Side-chain edits in a minibinder against a four-helix bundle copper-binding protein

The target was a four-helix bundle copper-binding protein: MTYTAQMIETYPAEIELDHQELARVIDALSNCAQTCTACADACLSEPADELPRLARCIRDNLDCADICTTTASVLSRHTGYDAALTHAQVRAALQATKTCGDSCEEHASTHEHCRICAQACRETQQALESLLPKLEPKGQGPRQPSQAAPQQGG

The starting design was a 92-residue minibinder: GMEEELQEIFDLLMSDSPKRIEDISAFFNRFAKDHGMLSGKIDEILELLKTASKKDYSQFLRFFIRHYVNFFRTGDKNFFALLYNDFANYLQ

A model of the two together, with the target as the first chain:
Amino acid sequence: MTYTAQMIETYPAEIELDHQELARVIDALSNCAQTCTACADACLSEPADELPRLARCIRDNLDCADICTTTASVLSRHTGYDAALTHAQVRAALQATKTCGDSCEEHASTHEHCRICAQACRETQQALESLLPKLEPKGQGPRQPSQAAPQQGG
Amino acid sequence: GMEEELQEIFDLLMSDSPKRIEDISAFFNRFAKDHGMLSGKIDEILELLKTASKKDYSQFLRFFIRHYVNFFRTGDKNFFALLYNDFANYLQ
């Protein structure tokens, strides 16, 4: 059990998202942020004649690292929970991991650090895709939507 | 875009042309205008590049890229001053 999972399990109020999934997503975001940071720096250390074609990948990695870090922080907060804000932030992370994964994949056969980072981005993108529908206001994930559905006076 | 600009400055740095410094100067001034950057320190950078080696040009390009990427994040118009400070310090 990771420290993320321990913090979720010991939280002194109800967290209505699936605890194992939430922990997995937060840990994936944190690992992706670090991997993208390392990849951007590795790209900068390549031979100078490679740098012009790596520049977009460098930028995409830094953007993804920033967004993933922020998203992990937002998902770790449950006081004053803002479902619309949280959903929007996760959508931004979904786009950032897709964009960075695409950029790193273009260089994956040439630069091993890009291949590794593309894999991390794809895994994180998949975790975010699984979580996103469970963040919708009312009827989020493990809630009982059938209790909210009866139209015959309830 | 960024790749094309970086390819251009890379090619200029590695050029054997007798007009290399003049061409780099034209690139820096166009780059500054295109991105709304202050043009201070361009002349000082050009003086450093006159005596630098090809190994030094590789490091110059790394500083250039780092500050260029940071410009997207900060909008700091002092791009050339920051670049000059790093390259001058590296050459010491």
């Amino acid at each position: 059990m990771t420290y993320t999972a321990q913090m979720i399990e010991t939280y002194p109020a109800e967290i209505e998202l699936d605890h194992q999934e939430l922990a997995r997503v937060i840990d994936a975001l944190s690992n992706c942020a670090q991997t993208c940071t390392a990849c951007a720096d590795a790209c900068l250390s390549e031979p100078a004649d490679e740098l012009p074609r790596l520049a977009r990948c460098i930028r995409d990695n830094l953007d993804c690292a920033d967004i993933c870090t922020t998203t992990a922080s937002v998902l770790s907060r449950h006081t004053g929970y803002d479902a619309a804000l949280t959903h929007a932030q996760v959508r931004a992370a979904l786009q950032a991991t897709k964009t960075c994964g695409d950029s790193c994949e273009e260089h994956a056969s040439t630069h091993e650090h890009c291949r590794i980072c593309a894999q991390a981005c794809r895994e994180t993108q998949q975790a975010l895709e699984s979580l996103l529908p469970k963040l919708e206001p009312k009827g989020q994930g493990p809630r009982q939507p059938s209790q909210a559905a009866p139209q015959q006076g309830g | 875009g960024m790749e094309e600009e970086l390819q251009e400055i890379f090619d200029l740095l590695m050029s054997d042309s007798p007009k290399r410094i003049e061409d780099i100067s034209a690139f820096f001034n166009r780059f500054a205008k295109d991105h709304g950057m202050l043009s201070g320190k361009i002349d000082e950078i050009l003086e450093l590049l006159k005596t630098a080696s090809k190994k030094d040009y590789s490091q110059f390009l790394r500083f250039f890229i780092r500050h260029y990427v940071n410009f997207f994040r900060t909008g700091d118009k002092n791009f050339f001053a920051l670049l000059y400070n790093d390259f001058a310090n590296y050459l010491q």

All structures and binding effects described here were computed, and would need experiments to confirm them.

Once E3W was made, the binder was predicted to grip the target far more loosely than the starting design did. E3, in the binder's first helix, had rested against target P52 and R53, but with tryptophan there the binder could not be placed reliably. The indole may have been too bulky, and a negative charge near the target's arginine was also lost. The start remained the running best.

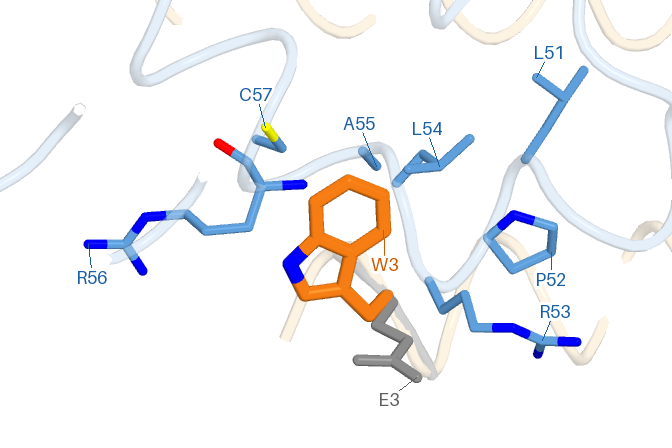
E3W laid onto the earlier pose near target P52 and R53, with the old side chain gray, the new one orange and target residues blue. Each close-up shows one of several predicted models, with close polar atoms joined by dashes; only those that persist from model to model count as bonds in the text.

Under F10V and F72Y, predicted affinity moved sharply downward. Binder F10, in the first helix, had covered target A48 and D49, while F72, in the fourth, lay against target R59. The variant had no dependable binding arrangement and was dropped. Valine may have been too short to replace the ring, but the two effects could not be separated.

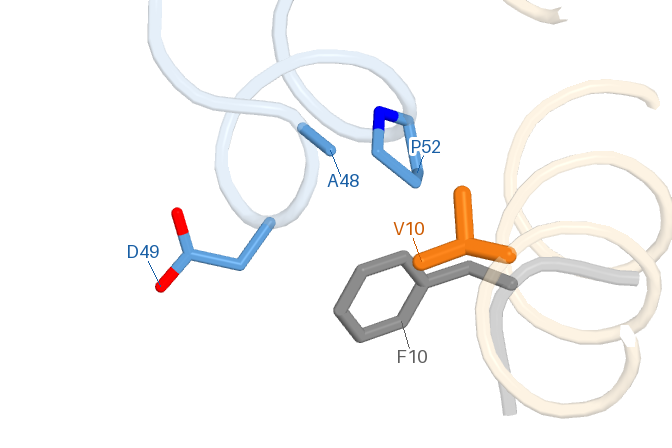
F10V beside target A48, D49 and P52.

All told, the design with M2F and L6R was expected to bind much more weakly. In the binder's first helix, M2 had touched target A55 and L6 target P52, and neither replacement could be positioned with confidence. A charge against the nonpolar proline, or a rigid ring in place of flexible methionine, could have been responsible. Neither edit was kept.

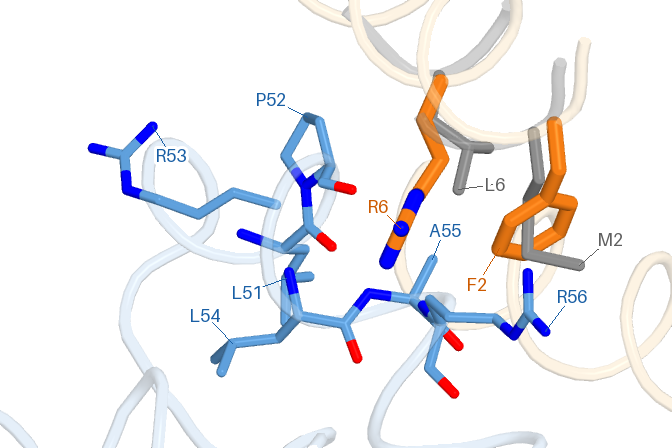
M2F and L6R laid onto the earlier pose near target P52 and A55.

The predicted outcome for F10Y and F72D, compared with the running best, was a gain. Binder Y10 met target A48 and D49 as phenylalanine had, whereas D72 turned simple packing against target R59 into a salt bridge. That charge pairing was the more obvious explanation, although the tyrosine hydroxyl may also have helped. This design became the running best.

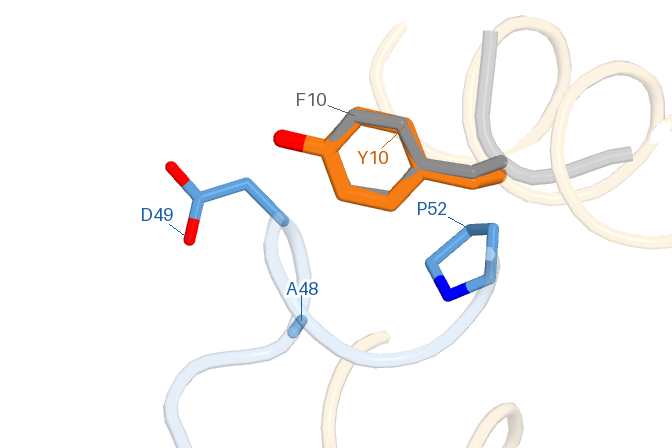
F10Y next to target A48, D49 and P52.

The computed effect of E3V and R73V on binding was strongly detrimental. In the running best, binder R73 reached from the fourth helix to lie on target L62 and form salt bridges with target D63 and D66, while binder E3 met target P52 and R53. The variant gave no trustworthy complex and was set aside. Short, uncharged valines probably lacked the reach and chemistry for these charged surroundings.

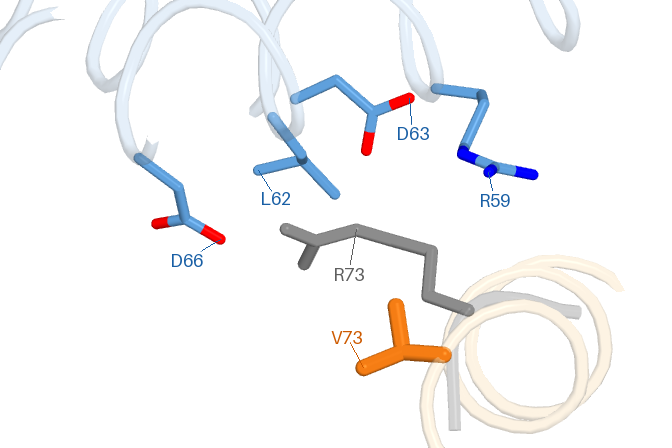
R73V with target R59, L62, D63 and D66.

For modelled binding, I65W was highly detrimental. I65, in the binder's fourth helix, had nestled against target L44 and L51, an aliphatic side chain meeting aliphatic partners. With tryptophan, no convincing fit emerged, which suggested that this hydrophobic patch had too little room for a large ring. Isoleucine stayed.

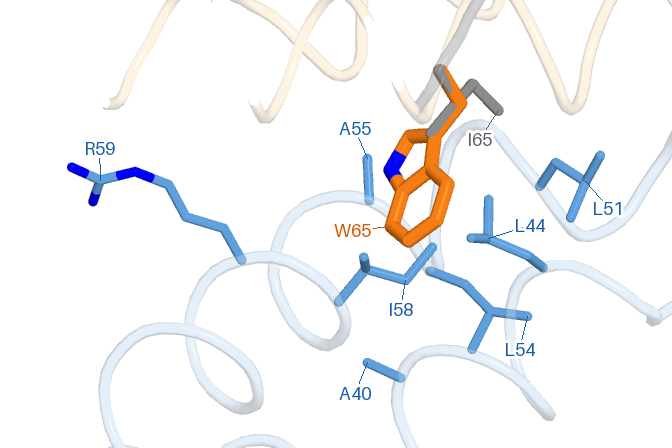
I65W superimposed on the earlier pose, among target L44, L51, A55 and I58.

Once E3R and L61Y were made, the expected grip was far looser than that of the running best. Binder E3 had adjoined target P52 and R53, and L61, in the fourth helix, had sat on target A48 and L51. The new contacts were too uncertain to read. Repulsion from target R53 and crowding by the tyrosine were both plausible, and the pair was discarded.

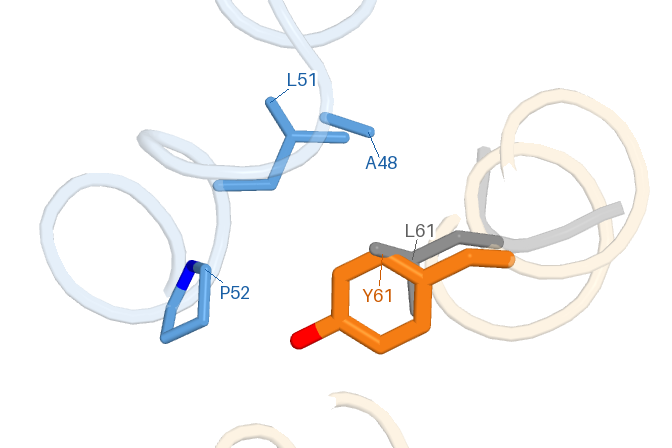
L61Y near target A48, L51 and P52.

Under L61Y and R62P, computed affinity fell steeply. Binder R62 had hydrogen-bonded to the target backbone at L44 and E46, beside the packing of binder L61 on target A48 and L51. The variant could not be placed securely and was not kept. Proline cannot donate those bonds and tends to disrupt helices, but the tyrosine, present in the preceding design too, may have shared the blame.

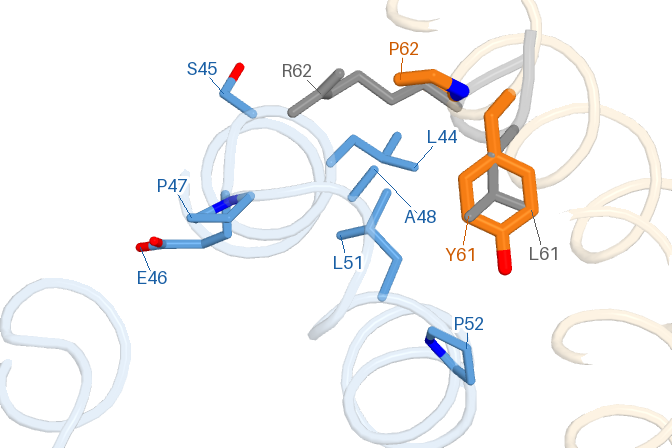
L61Y and R62P alongside target L44, E46, A48 and L51.

All told, the S17D variant was predicted to bind about as well as the running best. Position 17 lay in a binder loop, where neither serine nor aspartate made lasting contact with the target, so the added charge presumably had no partner there. Serine was retained.

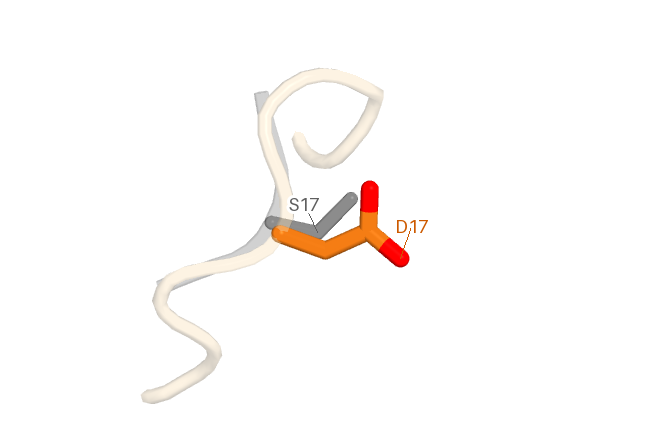
S17D, with no target residue near enough to be drawn.

Against the running best, the modelled outcome for Q7A and Y10R was a loss. In the binder's first helix, A7 still touched target P52, as glutamine had. R10 gave up the tyrosine's packing on target A48 and D49, instead hydrogen-bonding to the D49 backbone and touching P52. The new bond may have been a poor trade for an aromatic face, though shortening residue 7 could also have cost something. Neither edit went forward.

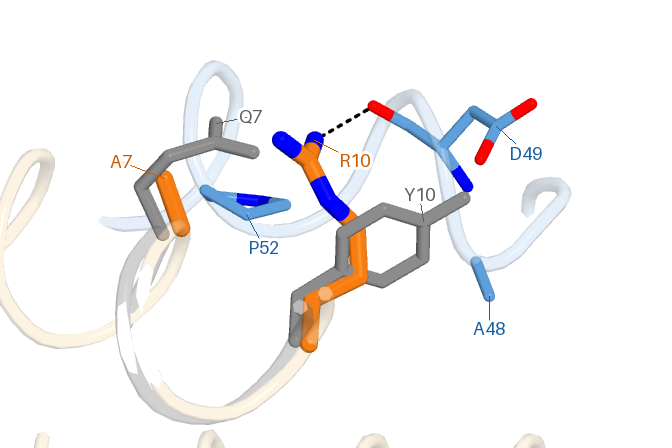
Q7A and Y10R facing target A48, D49 and P52.

The predicted effect of L6Q and V69F was severely detrimental. Binder L6 had leaned on target P52, and V69, in the fourth helix, on target I58 and R59. No reliable arrangement was found for the variant, which was dropped. The phenyl ring may have needed more space than was available, while glutamine brought a polar amide to a nonpolar contact.

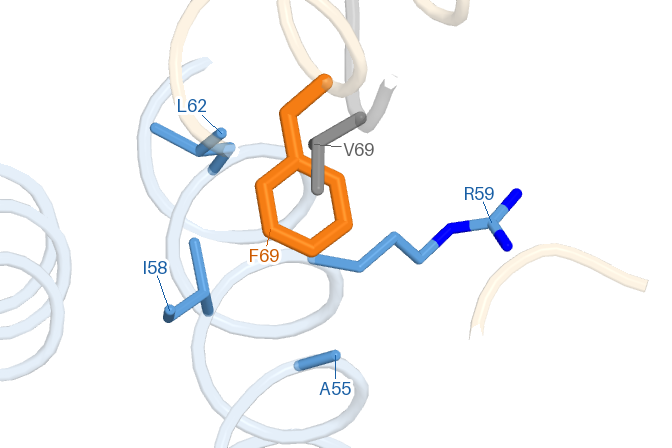
V69F near target A55, I58, R59 and L62.

For computed binding, L6A was roughly neutral. Alanine preserved the leucine's contact with target P52. Elsewhere, binder E3 gained a hydrogen bond to the backbone of target R56, and binder R66 came against target L44. Either the leucine's full length mattered little or these adjustments made up for it. The running best kept L6.

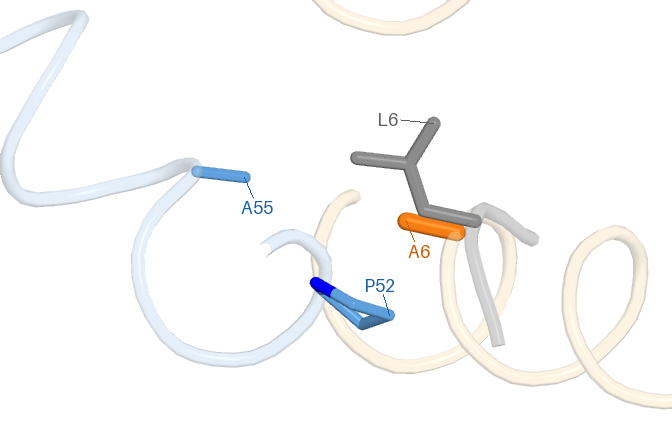
L6A beside target P52 and A55.

Once S58E was made, the binder was predicted to grip more tightly than the running best. Serine, in the binder's fourth helix, had only grazed target A48, whereas glutamate packed against it. No salt bridge appeared, so the benefit may have come from the longer side chain's reach more than its charge. The edit was carried forward.

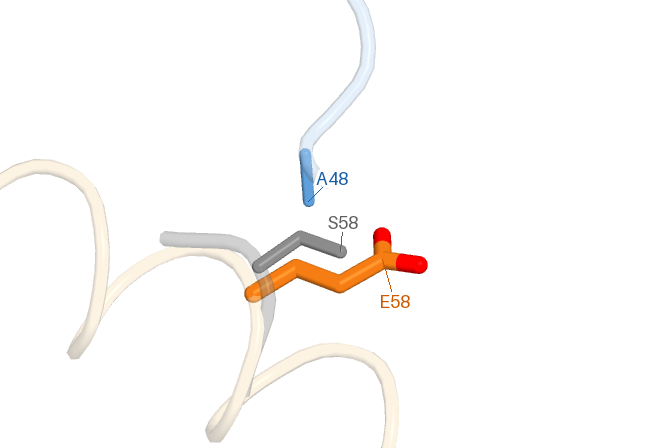
S58E next to target A48.

Under I65V, modelled affinity moved upward. Valine maintained the isoleucine's contacts with target L44 and L51, and binder V69, a helical turn away, now also reached target A55. Removing one carbon may have let the helix settle more snugly, a reading consistent with the poor showing of tryptophan here. This design became the running best.

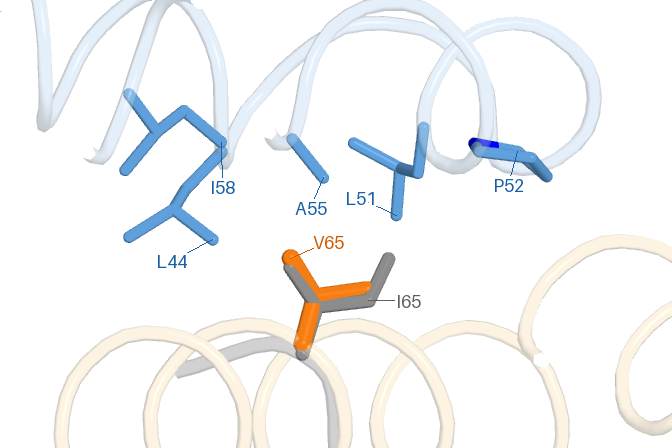
I65V among target L44, L51, A55 and I58.

Taken together, L61M and R66K gave a variant expected to bind more strongly. Binder M61 kept the contact with target A48 but exchanged L51 for P52. K66, also in the fourth helix, lay on target L44 as arginine had, while binder R62 lost a contact with target S45. Flexible methionine may have followed the surface better, but the contacts did not clearly explain the gain or assign it to either edit. Both joined the running best.

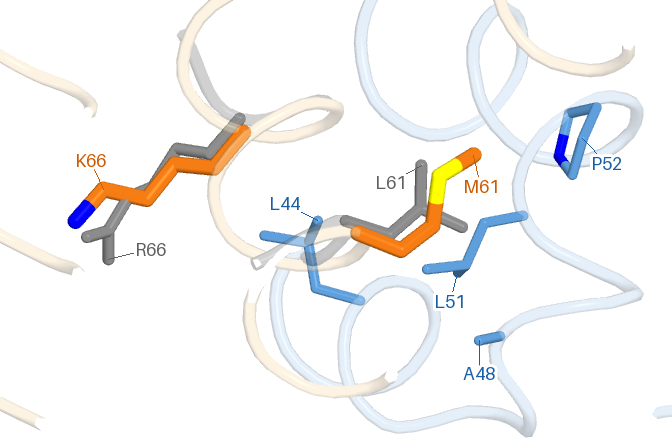
L61M and R66K with target L44, A48, L51 and P52.

The predicted outcome for V69W, relative to the running best, was a large loss. Valine had fitted against target A55, I58 and R59; tryptophan kept R59 and reached L62 but left A55 and I58. Binder K66 also came away from target L44, and binder R73 from target R59. The indole seemed to wedge the surfaces apart, as phenylalanine may have done at this position, and valine stayed.

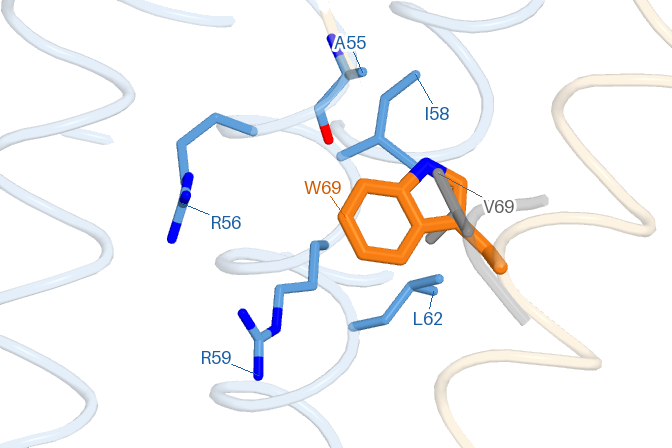
V69W near target A55, I58, R59 and L62.

The best design overall carried F10Y, S58E, L61M, I65V, R66K and F72D. It had a confidently modelled interface and was predicted to bind far better than the start.

Its sequence was: GMEEELQEIYDLLMSDSPKRIEDISAFFNRFAKDHGMLSGKIDEILELLKTASKKDYEQFMRFFVKHYVNFDRTGDKNFFALLYNDFANYLQ

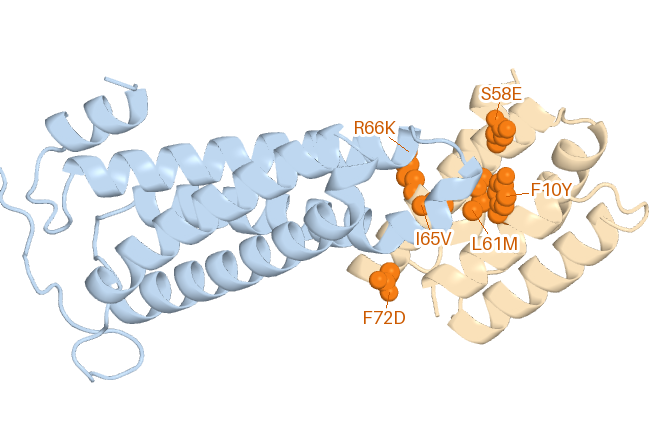
The whole final complex, with the target pale blue, the binder pale orange and side chains that differ from the start as orange spheres.

The predictions favored a binder that laid its first and fourth helices along the target's surface from L44 to D66. At the center they preferred compact hydrophobic side chains, with valine at binder position 65 against target L44 and L51, and at 69 against target A55, I58 and R59. Around target A48, the best design used tyrosine at 10, a long side chain such as glutamate at 58 and methionine at 61. Binder M2, E3, L6 and Q7 covered target P52, R53 and A55, with alanine tolerated at 6, and binder K66 lay on target L44.

The favored polar contacts matched charge to charge, with binder D72 opposite target R59 and binder R73 opposite target D63 and D66, while binder R62 donated hydrogen bonds to the target backbone. The clearest thing to avoid was a bulky ring at binder position 65 or 69. Less certainly, because the edits came in pairs, the predictions also disfavored replacing binder E3 or R73, removing the ring at 10, and introducing phenylalanine at 2, a polar residue at 6, tyrosine at 61 or proline at 62.